Researcher: A phenylalanine sits at the heart of this site on bacterial DNA-damage-inducible protein D, surrounded by side chains from an 80-residue, three-helix minibinder.

The target is: MKEHNKQLVEAAQQAGVATAIDFAIFQNHGYRGLYGGLDQKAIHQRKGLKKSQKILDHMGSTELAANLFRATQTEEKLKRDGVNSKQQANTTHFDVGRKVRQTIQELGGTMPEELPTPQVNIKQLENSVKITEKK

The starting binder is: LSFAELFPFMLPLFKQFDRENAGVNDNVEGVSEKERIRRRIRRLIAFLRRKKKELIKLYGPDSPPVRTVRKMIRMLLGML

In silico complex, binder last:
Amino acid sequence: MKEHNKQLVEAAQQAGVATAIDFAIFQNHGYRGLYGGLDQKAIHQRKGLKKSQKILDHMGSTELAANLFRATQTEEKLKRDGVNSKQQANTTHFDVGRKVRQTIQELGGTMPEELPTPQVNIKQLENSVKITEKK
Amino acid sequence: LSFAELFPFMLPLFKQFDRENAGVNDNVEGVSEKERIRRRIRRLIAFLRRKKKELIKLYGPDSPPVRTVRKMIRMLLGML
Repeated sequence: MKEHNKQLVEAAQQAGVATAIDFAIFQNHGYRGLYGGLDQKAIHQRKGLKKSQKILDHMGSTELAANLFRATQTEEKLKRDGVNSKQQANTTHFDVGRKVRQTIQELGGTMPEELPTPQVNIKQLENSVKITEKK
Repeated sequence: LSFAELFPFMLPLFKQFDRENAGVNDNVEGVSEKERIRRRIRRLIAFLRRKKKELIKLYGPDSPPVRTVRKMIRMLLGML
């Protein structure tokens, strides 16, 4: 139930992304573009999440904003370009994700895969204090 | 206002929000993980609503940056 972006889903469906499997492939193209080749499974593993946890629920605002920008720009580009094949939709999603990544790099920002996970942030701060005391 | 202009404008604001949100204790005893996630999302929505008002003053209510932030708020509301 929690695709979270009805407008992107509708635009992708109009472009030919019809099945659940098609959507998973479509979404992974966006993630690979934004996260330097990592797909949803790799991001999930990198964040150390349980199987029931969703990666979007475990992002700080900077990381989440990058993903939301990717979603809004992909939706608009699919409509503007009249995209009508799932392969073209996948390529569009990857290219938009890569453009967001390139913008972060140009601004000297932290890559999305290197941003802290919020729950880990609290534990990382506590661990950092402990590590500093040992050193 | 293109994506190339909007995202650089917004990125420092999200970094500042993350610093401020790090000072808010989301790991309150007795609060579920689901409720902690929802509280964090609500704070981000409130932040974006304030920034939307500023963007309306700068660029107008129907401008591309306002339209983008409005869509981001809608997406966040769908996560609640």

Modeller: That residue is target F69, which meets binder F3, L6, F7, M10, T68 and M72. Every structure and every gain, loss or tie here is computed, not measured.

Researcher: The first round changes the binder from N to D at position 27, a loop residue grazing target I122. Better, worse or equivalent?

Modeller: Better, by prediction, so it becomes the current lead. The aspartate rests against target N121, and binder R40 gains a hydrogen bond to target S61. Other contacts change too, leaving the cause uncertain.

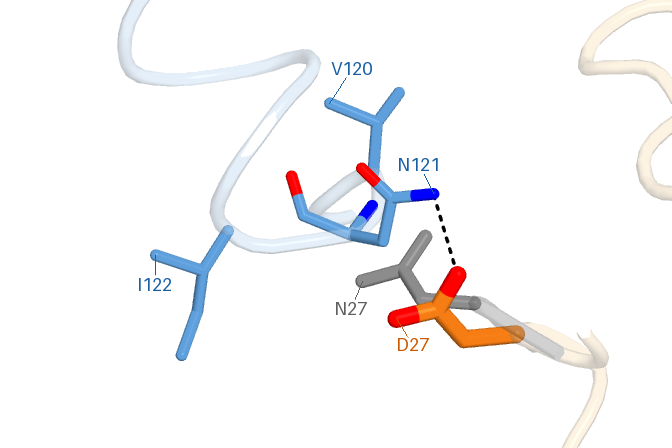
N to D at position 27, with the old side chain gray, the new one orange and target V120, N121 and I122 blue. In every panel, a dashed line is a polar contact in that particular model; the text follows the consensus of the predictions, so the two can differ.

Researcher: In helix 3, binder M72 lies against target L68 and F69. Is binding impaired by M to F at position 72?

Modeller: Yes, predicted binding weakens. The ring keeps both contacts and adds target T72, but may fit less comfortably than flexible methionine.

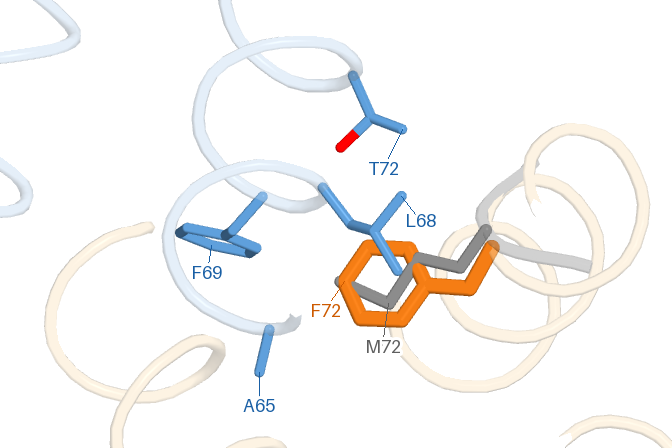
M to F at position 72, beside target L68, F69 and T72.

Researcher: In helix 1, binder L6 touches target F69. What happens with L to N at position 6?

Modeller: Binding is expected to fall sharply. Asparagine still reaches that ring, but a polar amide is probably a poor partner for it.

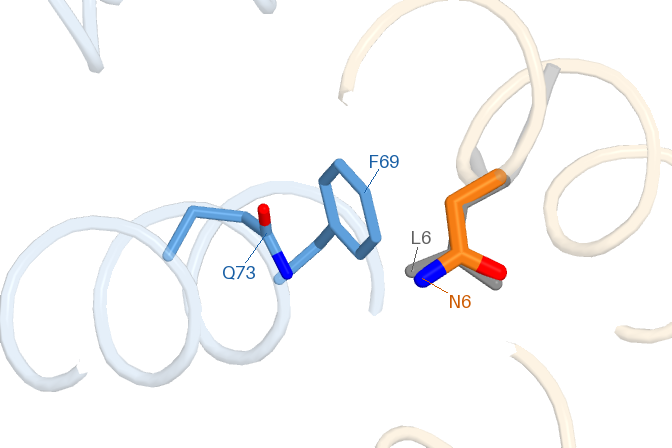
L to N at position 6, near target F69 and Q73.

Researcher: Evaluate M to I at position 75, where helix 3 contacts target N5, L68, A71 and T72.

Modeller: A better predicted binder, and the mutation is kept. Isoleucine retains only target N5 and L68, while binder M79 picks up target H4. Perhaps a less flexible side chain costs less to fix in place.

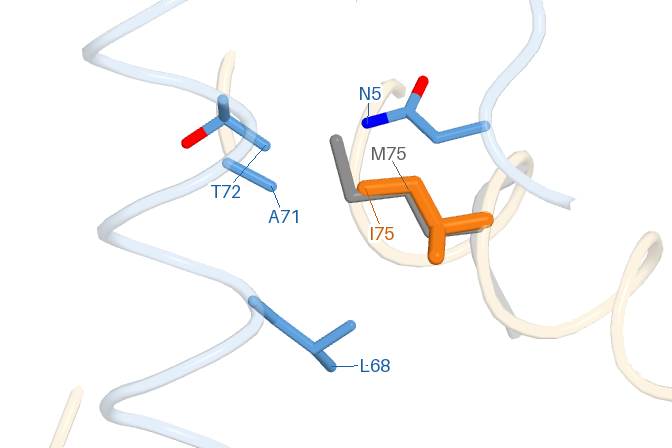
M to I at position 75, with target N5, L68, A71 and T72.

Researcher: Does M to W at position 72, replacing the methionine against target L68 and F69, impair binding?

Modeller: Yes, severely in the prediction. Tryptophan also adds target T72, while binder F3 and P8 lose contacts. As with phenylalanine, bulk seems the problem, and the larger ring costs more.

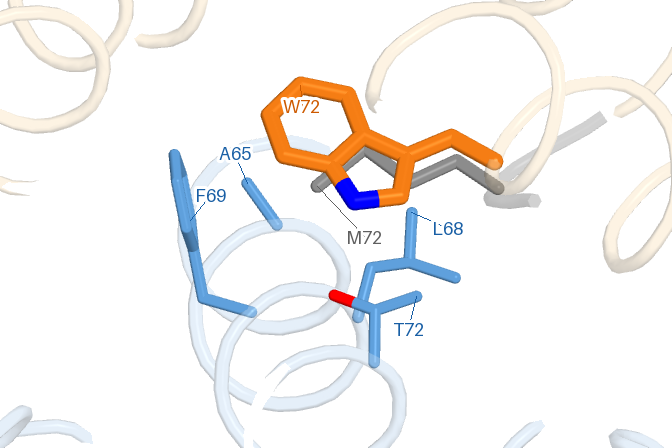
M to W at position 72, beside target L68, F69 and T72.

Researcher: In helix 2, binder R40 hydrogen-bonds to target S61 and the backbone of target M59. What happens with R to T at position 40?

Modeller: Modelled binding drops steeply. Threonine makes no lasting contact, presumably being too short to reach either partner.

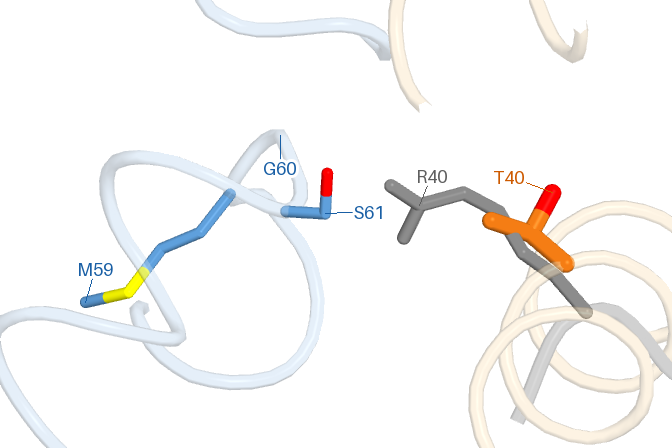
R to T at position 40, with target M59, G60 and S61.

Researcher: Binder F7, in helix 1, nestles among target A66, F69, V100, T103 and I104. Is F to L at position 7 better, worse or equivalent?

Modeller: Worse, as computed. Leucine loses target A66 and I104, suggesting that it underfills this largely nonpolar pocket.

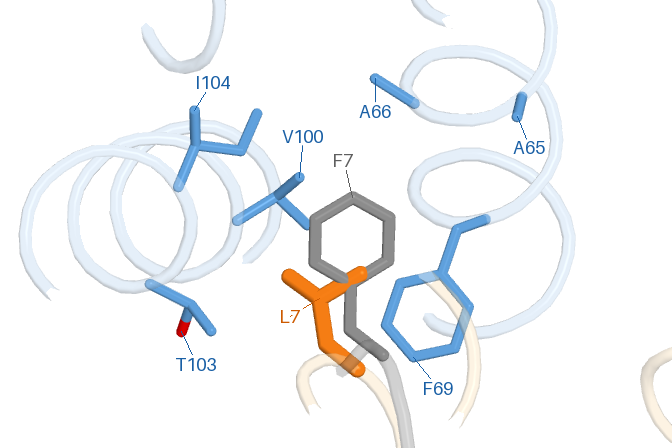
F to L at position 7, among target A66, F69, V100, T103 and I104.

Researcher: Is binding impaired by F to D at position 7, replacing the same pocket-filling ring?

Modeller: Yes, the predicted loss is large, and no reliable bound arrangement emerges. Burying a charge among nonpolar groups is probably too costly.

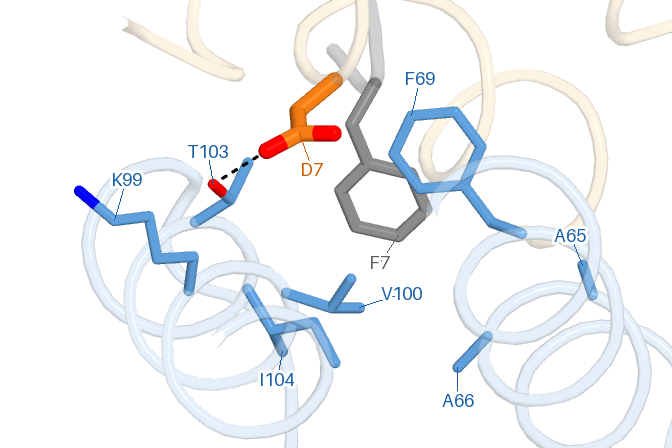
F to D at position 7, with target F69, V100 and I104.

Researcher: Binder F17, in helix 1, only brushes target S61. What happens with F to S at position 17?

Modeller: Binding is expected to go down. Serine hydrogen-bonds to target S61, but binder D18 loses its own bond there and binder F14 leaves target L68. Those losses may outweigh the gain.

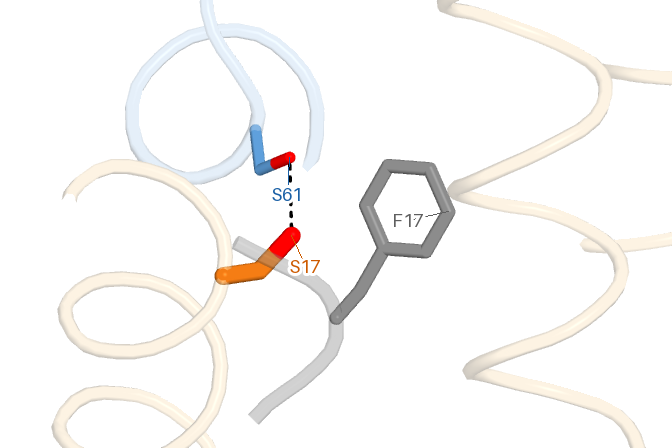
F to S at position 17, near target S61.

Researcher: Evaluate P to V at position 8, where helix 1 meets target T103 and L107.

Modeller: Predicted binding improves, so valine joins the current lead. It touches only target L107, so contacts don't explain the gain. Replacing proline, which lacks a backbone amide hydrogen, may steady the helix.

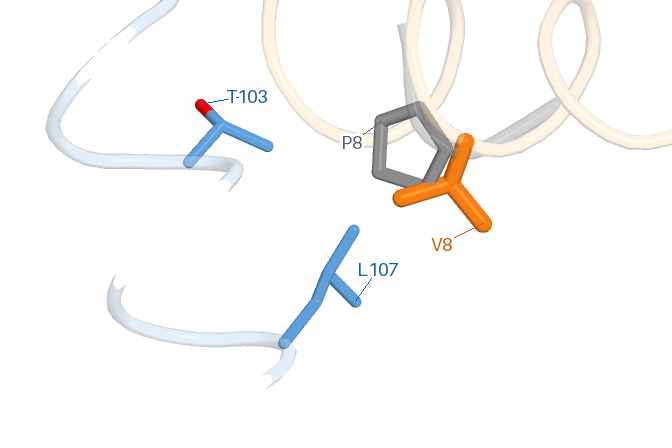
P to V at position 8, beside target T103 and L107.

Researcher: Binder F7 still spans its pocket, from target A66 and F69 across to I104. Does F to I at position 7 impair binding?

Modeller: Yes, greatly, as modelled. Isoleucine holds only target V100 and T103, and the binder shifts. Its early-branching shape apparently replaces the ring even less well than leucine does.

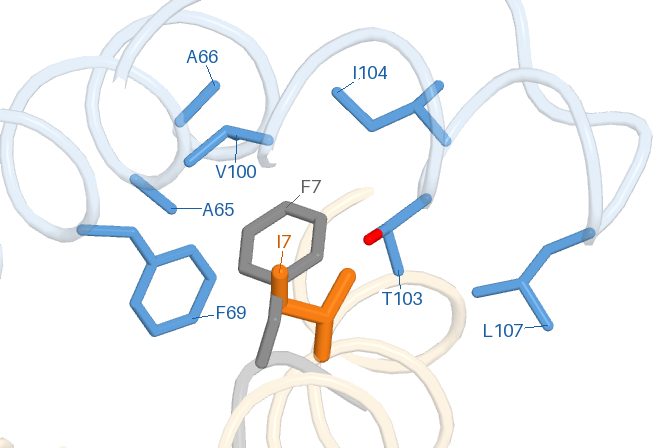
F to I at position 7, among target A66, F69, V100, T103 and I104.

Researcher: Binder E29 lies in a loop without a regular target partner. What happens with E to M at position 29?

Modeller: Predicted binding stays about level, and the current lead stands. Methionine finds no partner either.

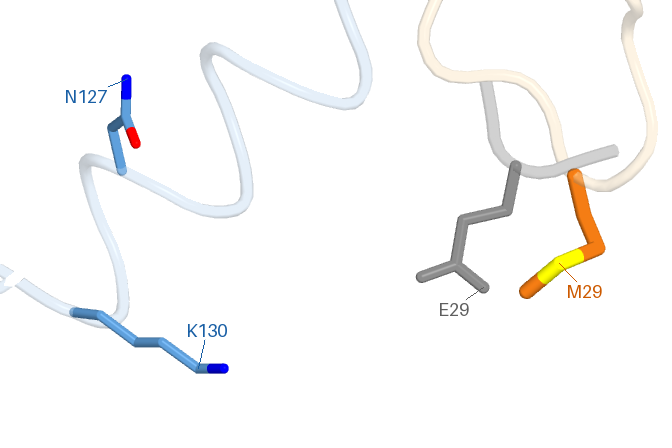
E to M at position 29, with target N127 and K130.

Researcher: In helix 2, binder E33 hydrogen-bonds to target Q53. How does E to D at position 33 compare?

Modeller: Roughly equivalent in the prediction, and not adopted. The shorter aspartate loses that bond, which suggests it contributes little.

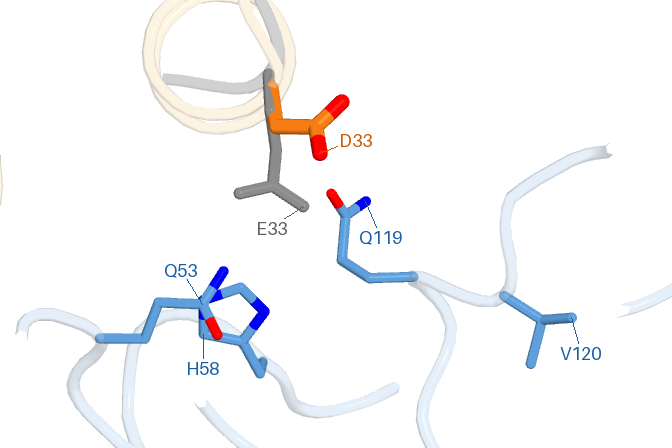
E to D at position 33, near target Q53 and H58.

Researcher: Is binding impaired by E to R at position 29, replacing that unengaged loop glutamate?

Modeller: No, it is predicted to be preserved, though glutamate stays. Arginine also makes no lasting contact, so charge here seems unimportant.

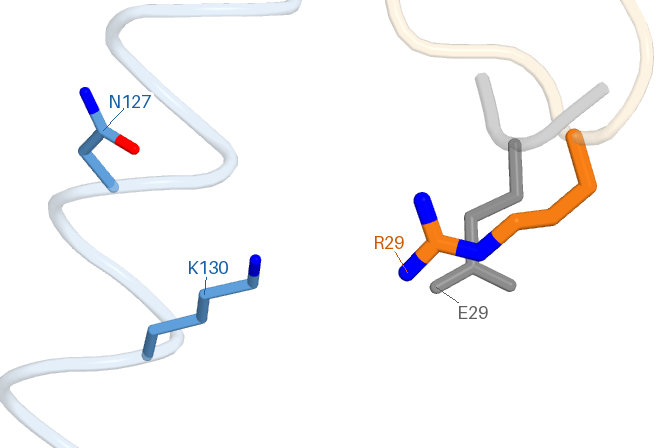
E to R at position 29, with target N127 and K130.

Researcher: Binder M79, in helix 3, leans on target L56. What happens with M to I at position 79?

Modeller: Computed binding declines. Isoleucine touches target H4 instead, perhaps lacking the length to reach the nonpolar leucine.

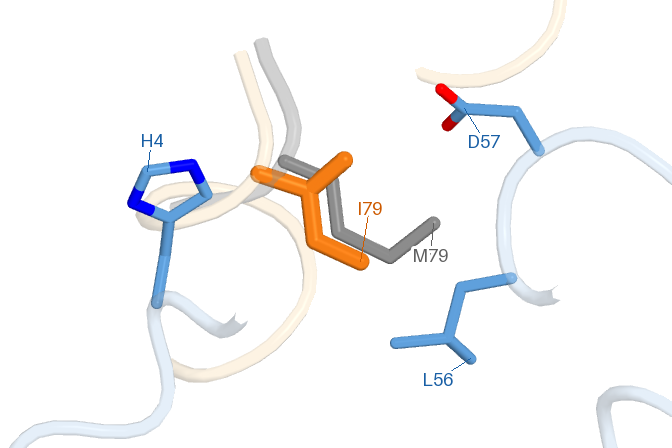
M to I at position 79, near target H4 and L56.

Researcher: Evaluate F to G at position 14, where the helix 1 ring covers target S61, A65 and L68.

Modeller: A far worse predicted binder. Glycine makes a backbone hydrogen bond to target T62, but the ring's packing vanishes and the binder shifts. An anchor is probably lost, and glycine may also loosen the helix.

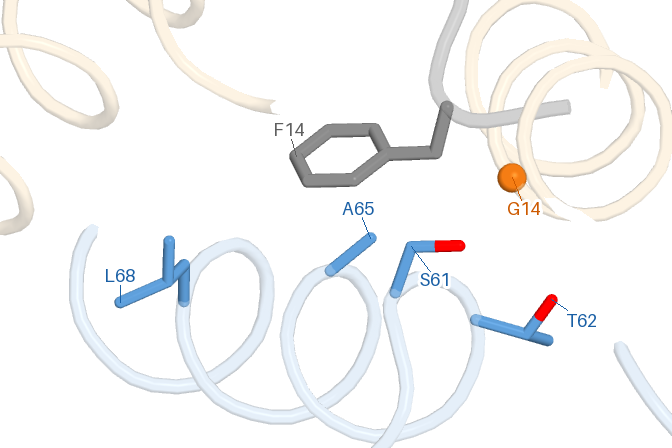
F to G at position 14, with target S61, T62, A65 and L68.

Researcher: Which design comes out best overall?

Modeller: The one combining N to D at position 27, M to I at position 75 and P to V at position 8. It is predicted to bind far better than the start, with a confidently modelled interface.

Its sequence is: LSFAELFVFMLPLFKQFDRENAGVNDDVEGVSEKERIRRRIRRLIAFLRRKKKELIKLYGPDSPPVRTVRKMIRILLGML

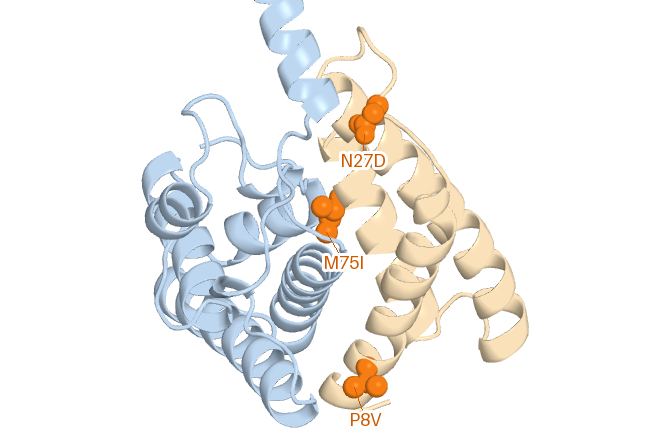
The final complex, with the target pale blue, the binder pale orange and the changed side chains as orange spheres.

Researcher: So what does this target want from a binder?

Modeller: The predictions favor closely fitted nonpolar packing around target F69 and L68. On the binder, that means phenylalanines at 7 and 14, leucine at 6 and flexible methionine at 72, supported by a long arginine at 40 hydrogen-bonding to target S61. They prefer isoleucine to methionine at 75 but the reverse at 79, along with valine at 8, phenylalanine at 17 and aspartate at 27. Positions 29 and 33 tolerate the replacements tried.

They disfavor shrinking binder residues 7, 14 or 40, putting polar groups at 6 or 7, and crowding 72 with a ring. How well a side chain fits appears to matter more than how many neighbors it touches.